Reshaping a minibinder against CopC

The target is copper resistance protein CopC from Hyphomicrobium. Its binding site lies mostly on beta strands, where a phenylalanine, an alanine and several threonines sit among amide and positively charged side chains.

Target sequence: MFRNKAHLIATALVLAASSPALAHEEAKGSHGGHVMEASGHHIEFVPSPTEVTFYLSDEAGKPIPSKDAKAKAFVQDGGKTTPLALTPADPDKLTAKLATPLTPGSKVAVTATMPDGHNLQARYVVP

The starting binder, a helical protein of 82 residues: MDEEAEELFLDLILFLARILPDPEVDRRLDRFAYIANNPTEKQVRAVRKFLRETEREVANGEITKEELRRRFKRFLEELEAQ

Modelled complex:
Amino acid sequence: MFRNKAHLIATALVLAASSPALAHEEAKGSHGGHVMEASGHHIEFVPSPTEVTFYLSDEAGKPIPSKDAKAKAFVQDGGKTTPLALTPADPDKLTAKLATPLTPGSKVAVTATMPDGHNLQARYVVP
Amino acid sequence: MDEEAEELFLDLILFLARILPDPEVDRRLDRFAYIANNPTEKQVRAVRKFLRETEREVANGEITKEELRRRFKRFLEELEAQ
């Protein structure tokens, strides 16, 4: 039986190659965007030419309210980092309008503090 | 600026946003983000040192949130003066 402590360490390393931290590149979400796991929640990033949207859900994929969340995105493109204020939109969205489309290959980080103080964060590459 | 430096600046932004979710820090993070646009190598080294030390102190319970606020305020002022 190979369930000793050394086995657990080795199993963790192998699973780390397939774990959320190392291989976390989720499939498309129900809104066609890129889903990332954040603190037992899911955040789906959906950019469009005129708007970015982040959809919030719990670990089971059920939508959670965005009302009263305080959120911001940071867009990093060509060594330039720009903050982007996000506005809650009912029932489960955080949105911002865009003056120009995000450049494919840019990095986007989102941080949201929920009314209960829980913080959700995720990172994306713009498709 | 290389990808490691870009990621370093985002790492600090996200770390502080998680730990210090108040409006004053939020405004300072906006100012800090603009330094990332064209940082000097000295600024990159300073940010790496600040993040490493701050992560350790927070993980070990060695710093209060109020102390971290004051340290970030001073750190940002020093970066801007470089």

Every complex described here is a computer model, so the binding outcomes drawn from them are predictions, not measurements. Each step modifies the best design so far, called the reference, and is compared with it. Residues belong to the binder unless marked as the target's.

Step 1. What do E6H and A17D, both in helix 1, do to the starting design?

Prediction: They are expected to reduce affinity greatly. In the reference, E6 forms a salt bridge with target K107 and A17 rests against target T111. The variant cannot be placed reliably, so contacts do not reveal which substitution is responsible.

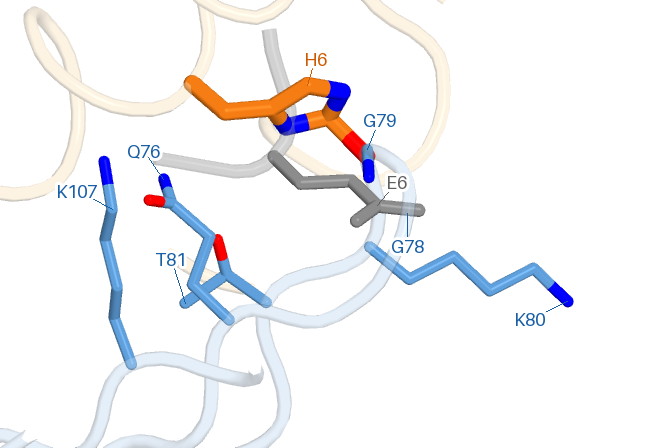
E6H near target Q76, G79 and K107, with the old side chain gray, the new one orange and target residues blue. Here and below, any dashes link polar atoms that lie close in one sampled model; the text counts only contacts that most of the models share.

Step 2. How does E6N fare alongside D26T in helix 2?

Prediction: The score is about level, and the reference stays. N6 trades the salt bridge to target K107 for a hydrogen bond to target T81, while T26 only grazes target K72, the charged partner of D26. E3 and E7 also lose salt bridges, suggesting that several charge pairs are dispensable.

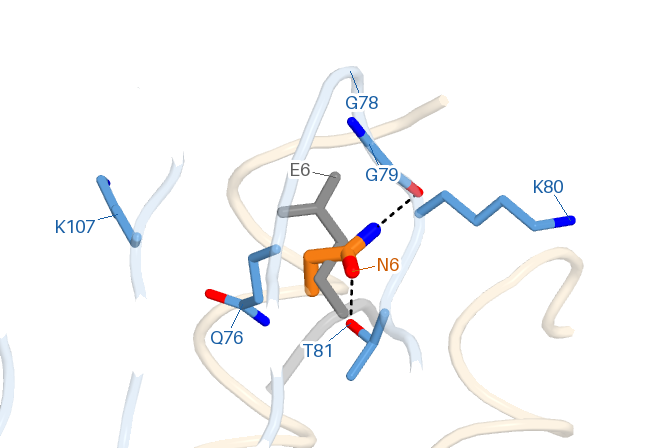
E6N beside target Q76, G79, T81 and K107.

Step 3. What follows from I13V and D26E?

Prediction: The variant is far inferior by the score. V13 still meets target F74, though valine offers less nonpolar surface than isoleucine. The longer E26 keeps its charge but loses the salt bridge to target K72. Either change could be costly.

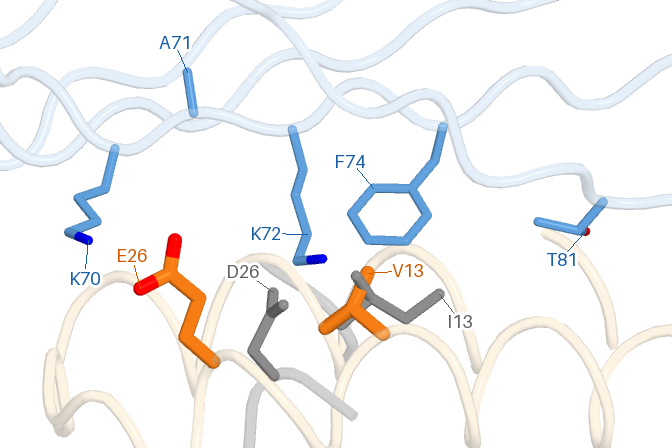
D26E and I13V with target K70, K72 and F74.

Step 4. What is the effect of L10E with N37S?

Prediction: The predicted effect is strongly negative. L10 lies against target Q76, whereas E10 pairs with target R123, and the binder shifts. In the loop, S37 retains a hydrogen bond to the backbone of target T81 but loses contact with target K80. The new salt bridge apparently cannot compensate for the altered packing.

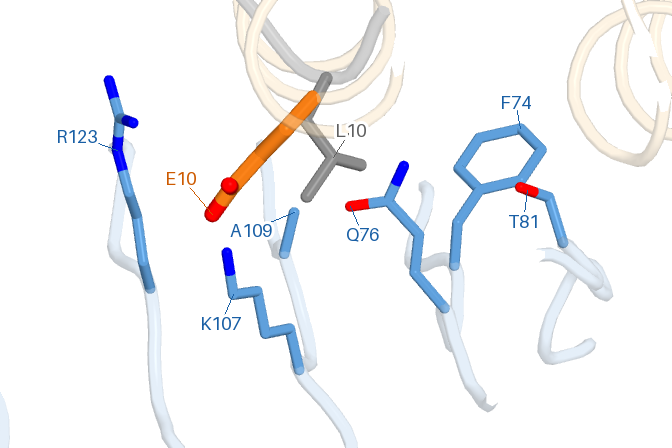
L10E among target F74, Q76, A109 and R123.

Step 5. How do E7Q and A33P compare with the reference?

Prediction: They are far inferior by the score, with no dependable binding arrangement. In the reference, E7 pairs with target R123 and A33 fits against target F74 and T81. Proline may distort helix 2, although the lost charge could also matter.

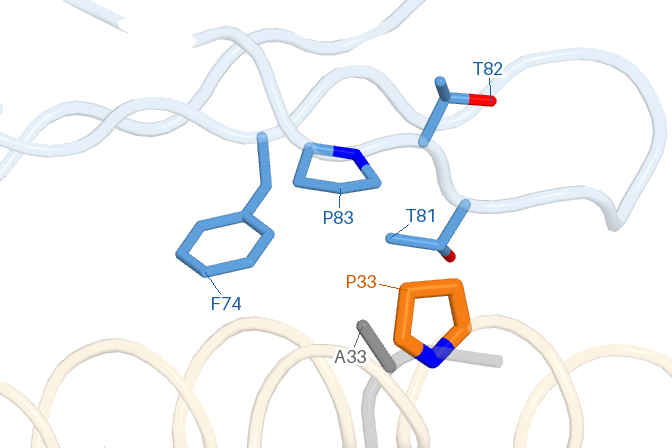
A33P next to target F74, T81 and P83.

Step 6. What happens with E6Q and A17N?

Prediction: The pair is expected to reduce affinity. Q6 keeps its backbone hydrogen bond to target Q76 but lacks the salt bridge to target K107. N17 adds a hydrogen bond to target T111, while L14 loses contact with target R123. Asparagine may be too bulky or polar for the space alanine occupies.

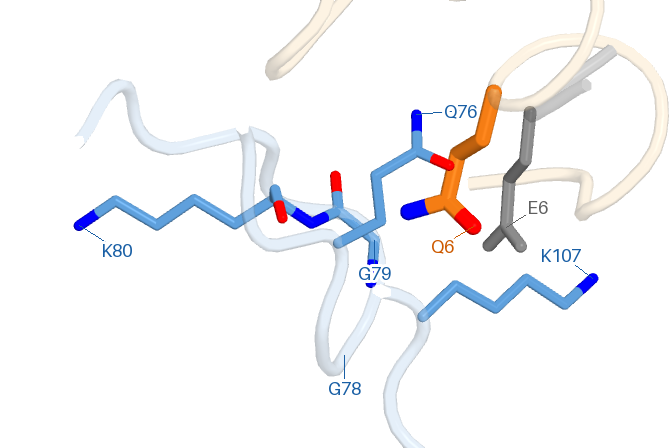
E6Q with target Q76, G79 and K107.

Step 7. Where do L10F and D30S leave the design?

Prediction: It is much inferior by the score, and its placement is uncertain. Phenylalanine may crowd the spot where L10 meets target Q76, and serine cannot reproduce the salt bridge from D30 to target K72.

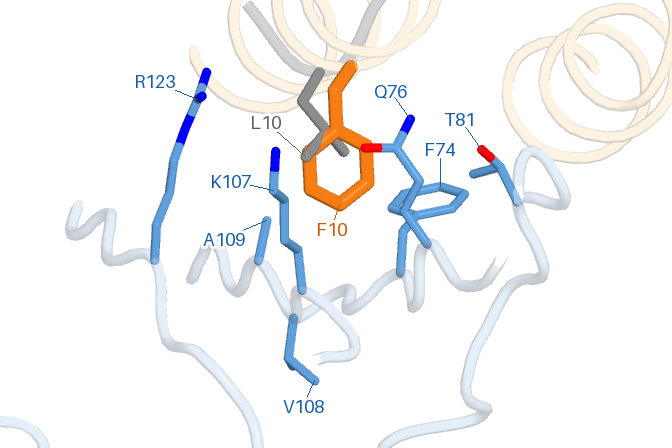
L10F amid target F74, Q76 and A109.

Step 8. What comes of the charge reversals D11R and E66K?

Prediction: The predicted effect is strongly negative, and no reliable complex emerges. D11 pairs with target R123, which an arginine would tend to repel. E66, in helix 4, has no lasting target contact, making D11R the likelier cause.

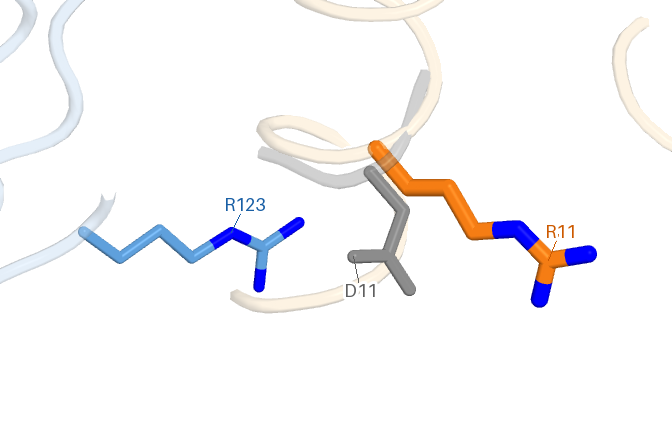
D11R and target R123.

Step 9. How does the design respond to E3P and D26Q?

Prediction: Expected affinity is essentially unchanged, and neither substitution is kept. P3 gives up the salt bridge to target K107, and Q26 merely brushes target K72. As in step 2, these charge pairs seem to contribute little.

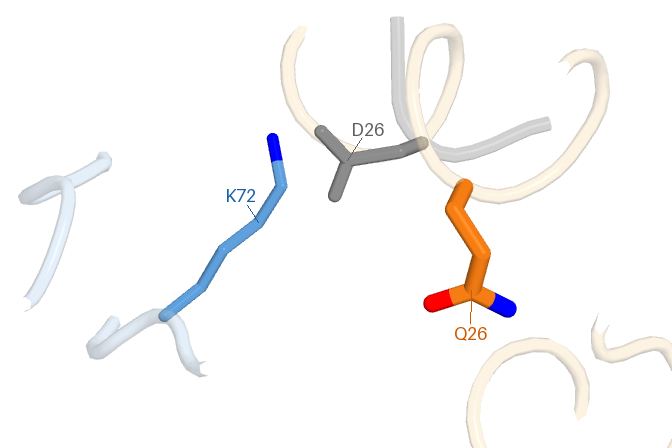
D26Q beside target K72.

Step 10. What results when E6Q is paired with A36L?

Prediction: The variant is superior by the score and becomes the reference. Q6 retains only the backbone hydrogen bond to target Q76. A36 grazes target G79 and T81, and L36 just the former. These contacts do not explain the gain. The contrast with step 6 could reflect harm from A17N, help from A36L, or both.

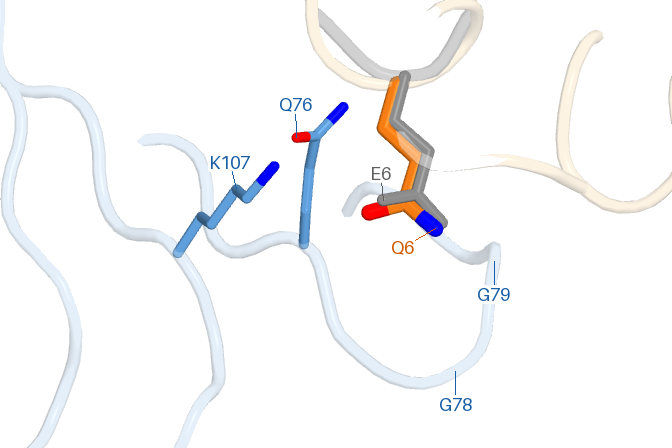
E6Q near target Q76, G78, G79 and K107.

Step 11. What do M1N and D26S do to this reference?

Prediction: They are expected to enhance affinity, and both are carried forward. N1 loses methionine's contact with target G79. S26 replaces the salt bridge to target K72 with side-chain and backbone hydrogen bonds. Q6 also gains hydrogen bonds to target Q76, T81 and the backbone of G79. This network plausibly helps, though neither substitution can be credited alone.

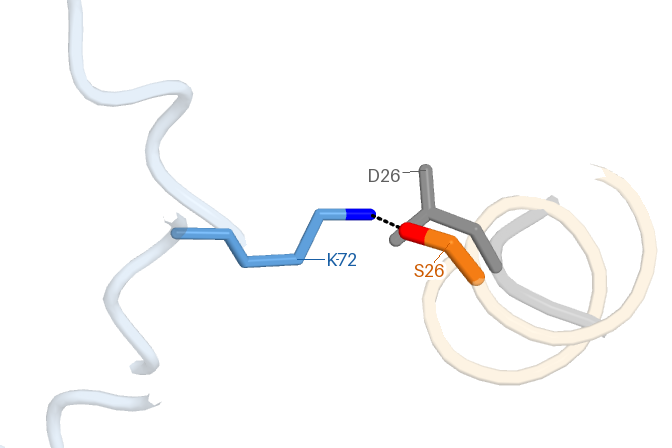
D26S with target K72.

Step 12. How do Q6H and A17D perform?

Prediction: They are far inferior by the score. H6 keeps hydrogen bonds to target G79 and T81 but loses those to target Q76. D17 adds bonds to target T111 and N119, which may not repay the cost of stripping water from a charge where alanine sat.

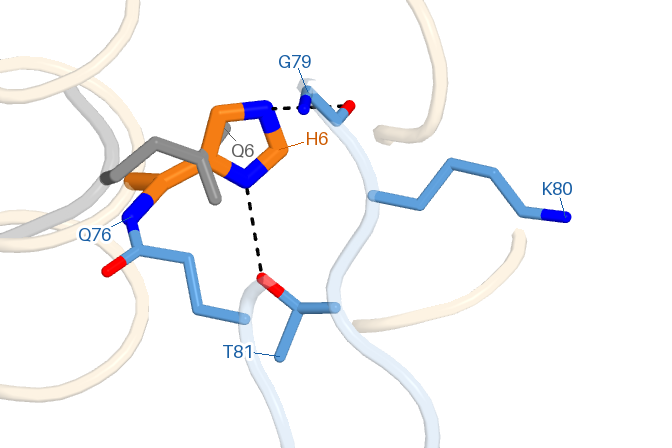
Q6H among target Q76, G79, K80 and T81.

Step 13. What is expected of L14K with D30I?

Prediction: They are expected to reduce affinity sharply, and the binder finds no convincing placement. L14 lies against target A109, Q121 and R123, where lysine would probably face repulsion. Isoleucine also removes the charge that pairs D30 with target K72.

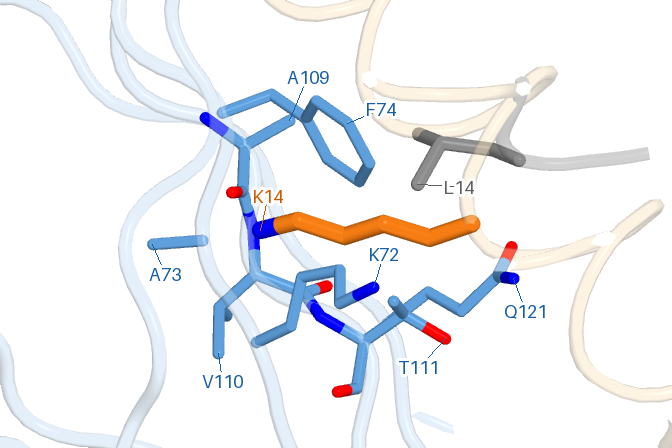
L14K, overlaid on the earlier design's pose, with target F74, A109, T111 and Q121.

Step 14. What changes with L10Q and S26Y?

Prediction: The predicted effect is strongly negative. Q10 keeps leucine's neighbors and adds a hydrogen bond to target Q76, but Q6 loses the bonds gained in step 11. Y26 leans on target K70 and K72, hydrogen bonding to target T113 instead of K72. The new bonds may displace more useful ones.

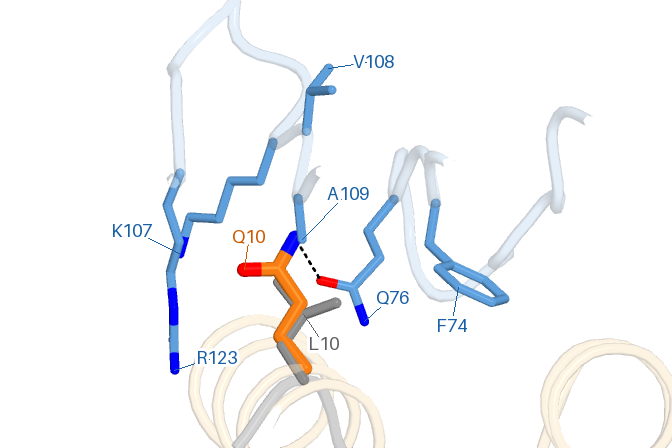
L10Q near target F74, Q76 and A109.

Step 15. How do E7R and L36D affect binding?

Prediction: They are expected to reduce affinity greatly, leaving no trustworthy pose. In the reference, E7 only skims target Q76 and R123, and L36 makes no steady contact, so contacts explain little. Repulsion between R7 and target R123 is one possibility.

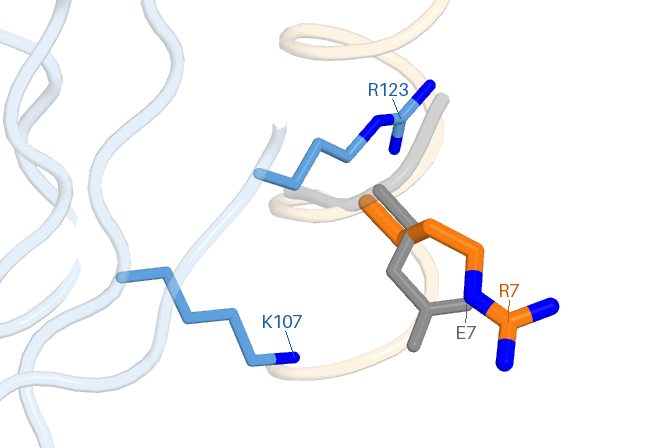
E7R, overlaid on the earlier design's pose, with target K107 and R123.

Step 16. What does A17D do in company with L29T?

Prediction: The pair is far inferior by the score. D17 adds a hydrogen bond to target T111, and T29 exchanges a faint contact with target F74 for a hydrogen bond to target K72. Q6 loses bonds to target Q76 and G79. Every variant carrying A17D fares badly, which implicates the aspartate without isolating it.

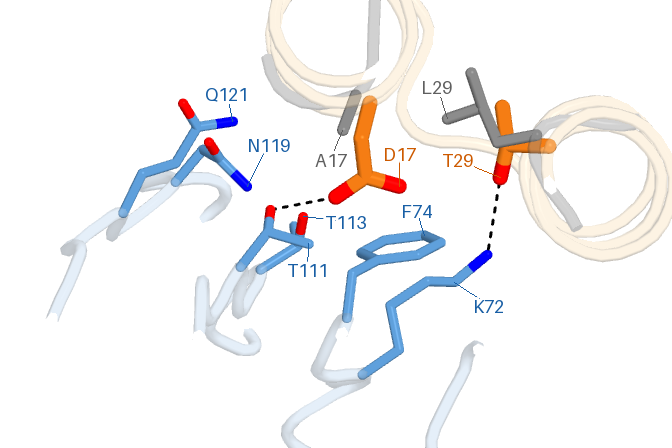
A17D and L29T with target K72, F74 and T111.

Step 17. What about A17L with R28M?

Prediction: The predicted effect is negative. Position 17 moves its contact from target T111 to target F74, and A33 loses touch with that ring. Neither R28 nor M28 steadily contacts the target, so leucine's bulk is the more plausible cause.

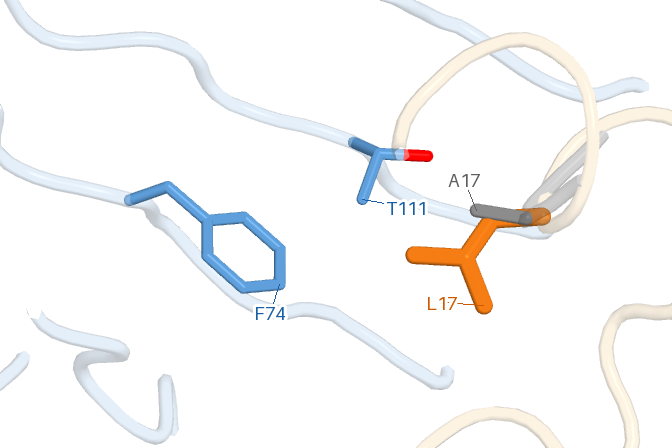
A17L with target F74 and T111, the old binder overlaid on the new pose.

The best design is the reference from step 11, carrying M1N, E6Q, D26S and A36L. It is far superior to the start by the score, and its interface is modeled with confidence.

Final sequence: NDEEAQELFLDLILFLARILPDPEVSRRLDRFAYILNNPTEKQVRAVRKFLRETEREVANGEITKEELRRRFKRFLEELEAQ

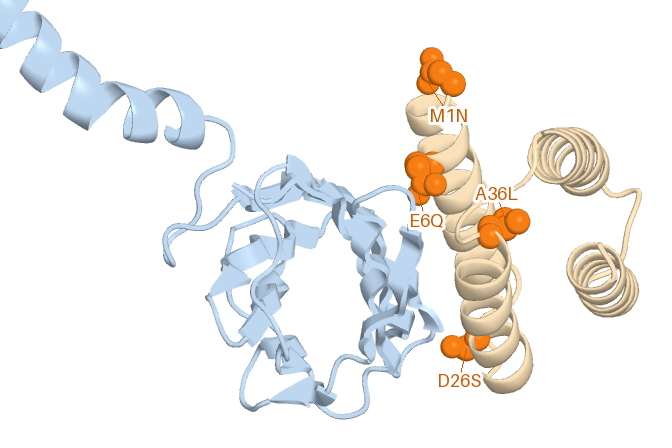
The final complex, with the target pale blue, the binder pale orange and side chains that differ from the start as orange spheres.

Against CopC, the predictions favor a nonpolar center: L10, I13 and L14 over target Q76, F74 and A109, with small alanines at 17 and 33 against target T111 and F74. Around it, they favor neutral hydrogen bonding from Q6 to target Q76, G79 and T81, from S26 to target K72, and from N37 to the backbone of target T81. Acidic D11 and D30, facing target R123 and K72, appear worth keeping, whereas the salt bridges at 3, 6 and 26 seem replaceable.

Because the substitutions come in pairs, these preferences are inferences. The predictions disfavor larger residues at 17, charge at 10 or 14, amide or aromatic replacements for L10, proline at 33, and positive charge at 7 or 11. Extra hydrogen bonds and salt bridges do not by themselves raise predicted affinity.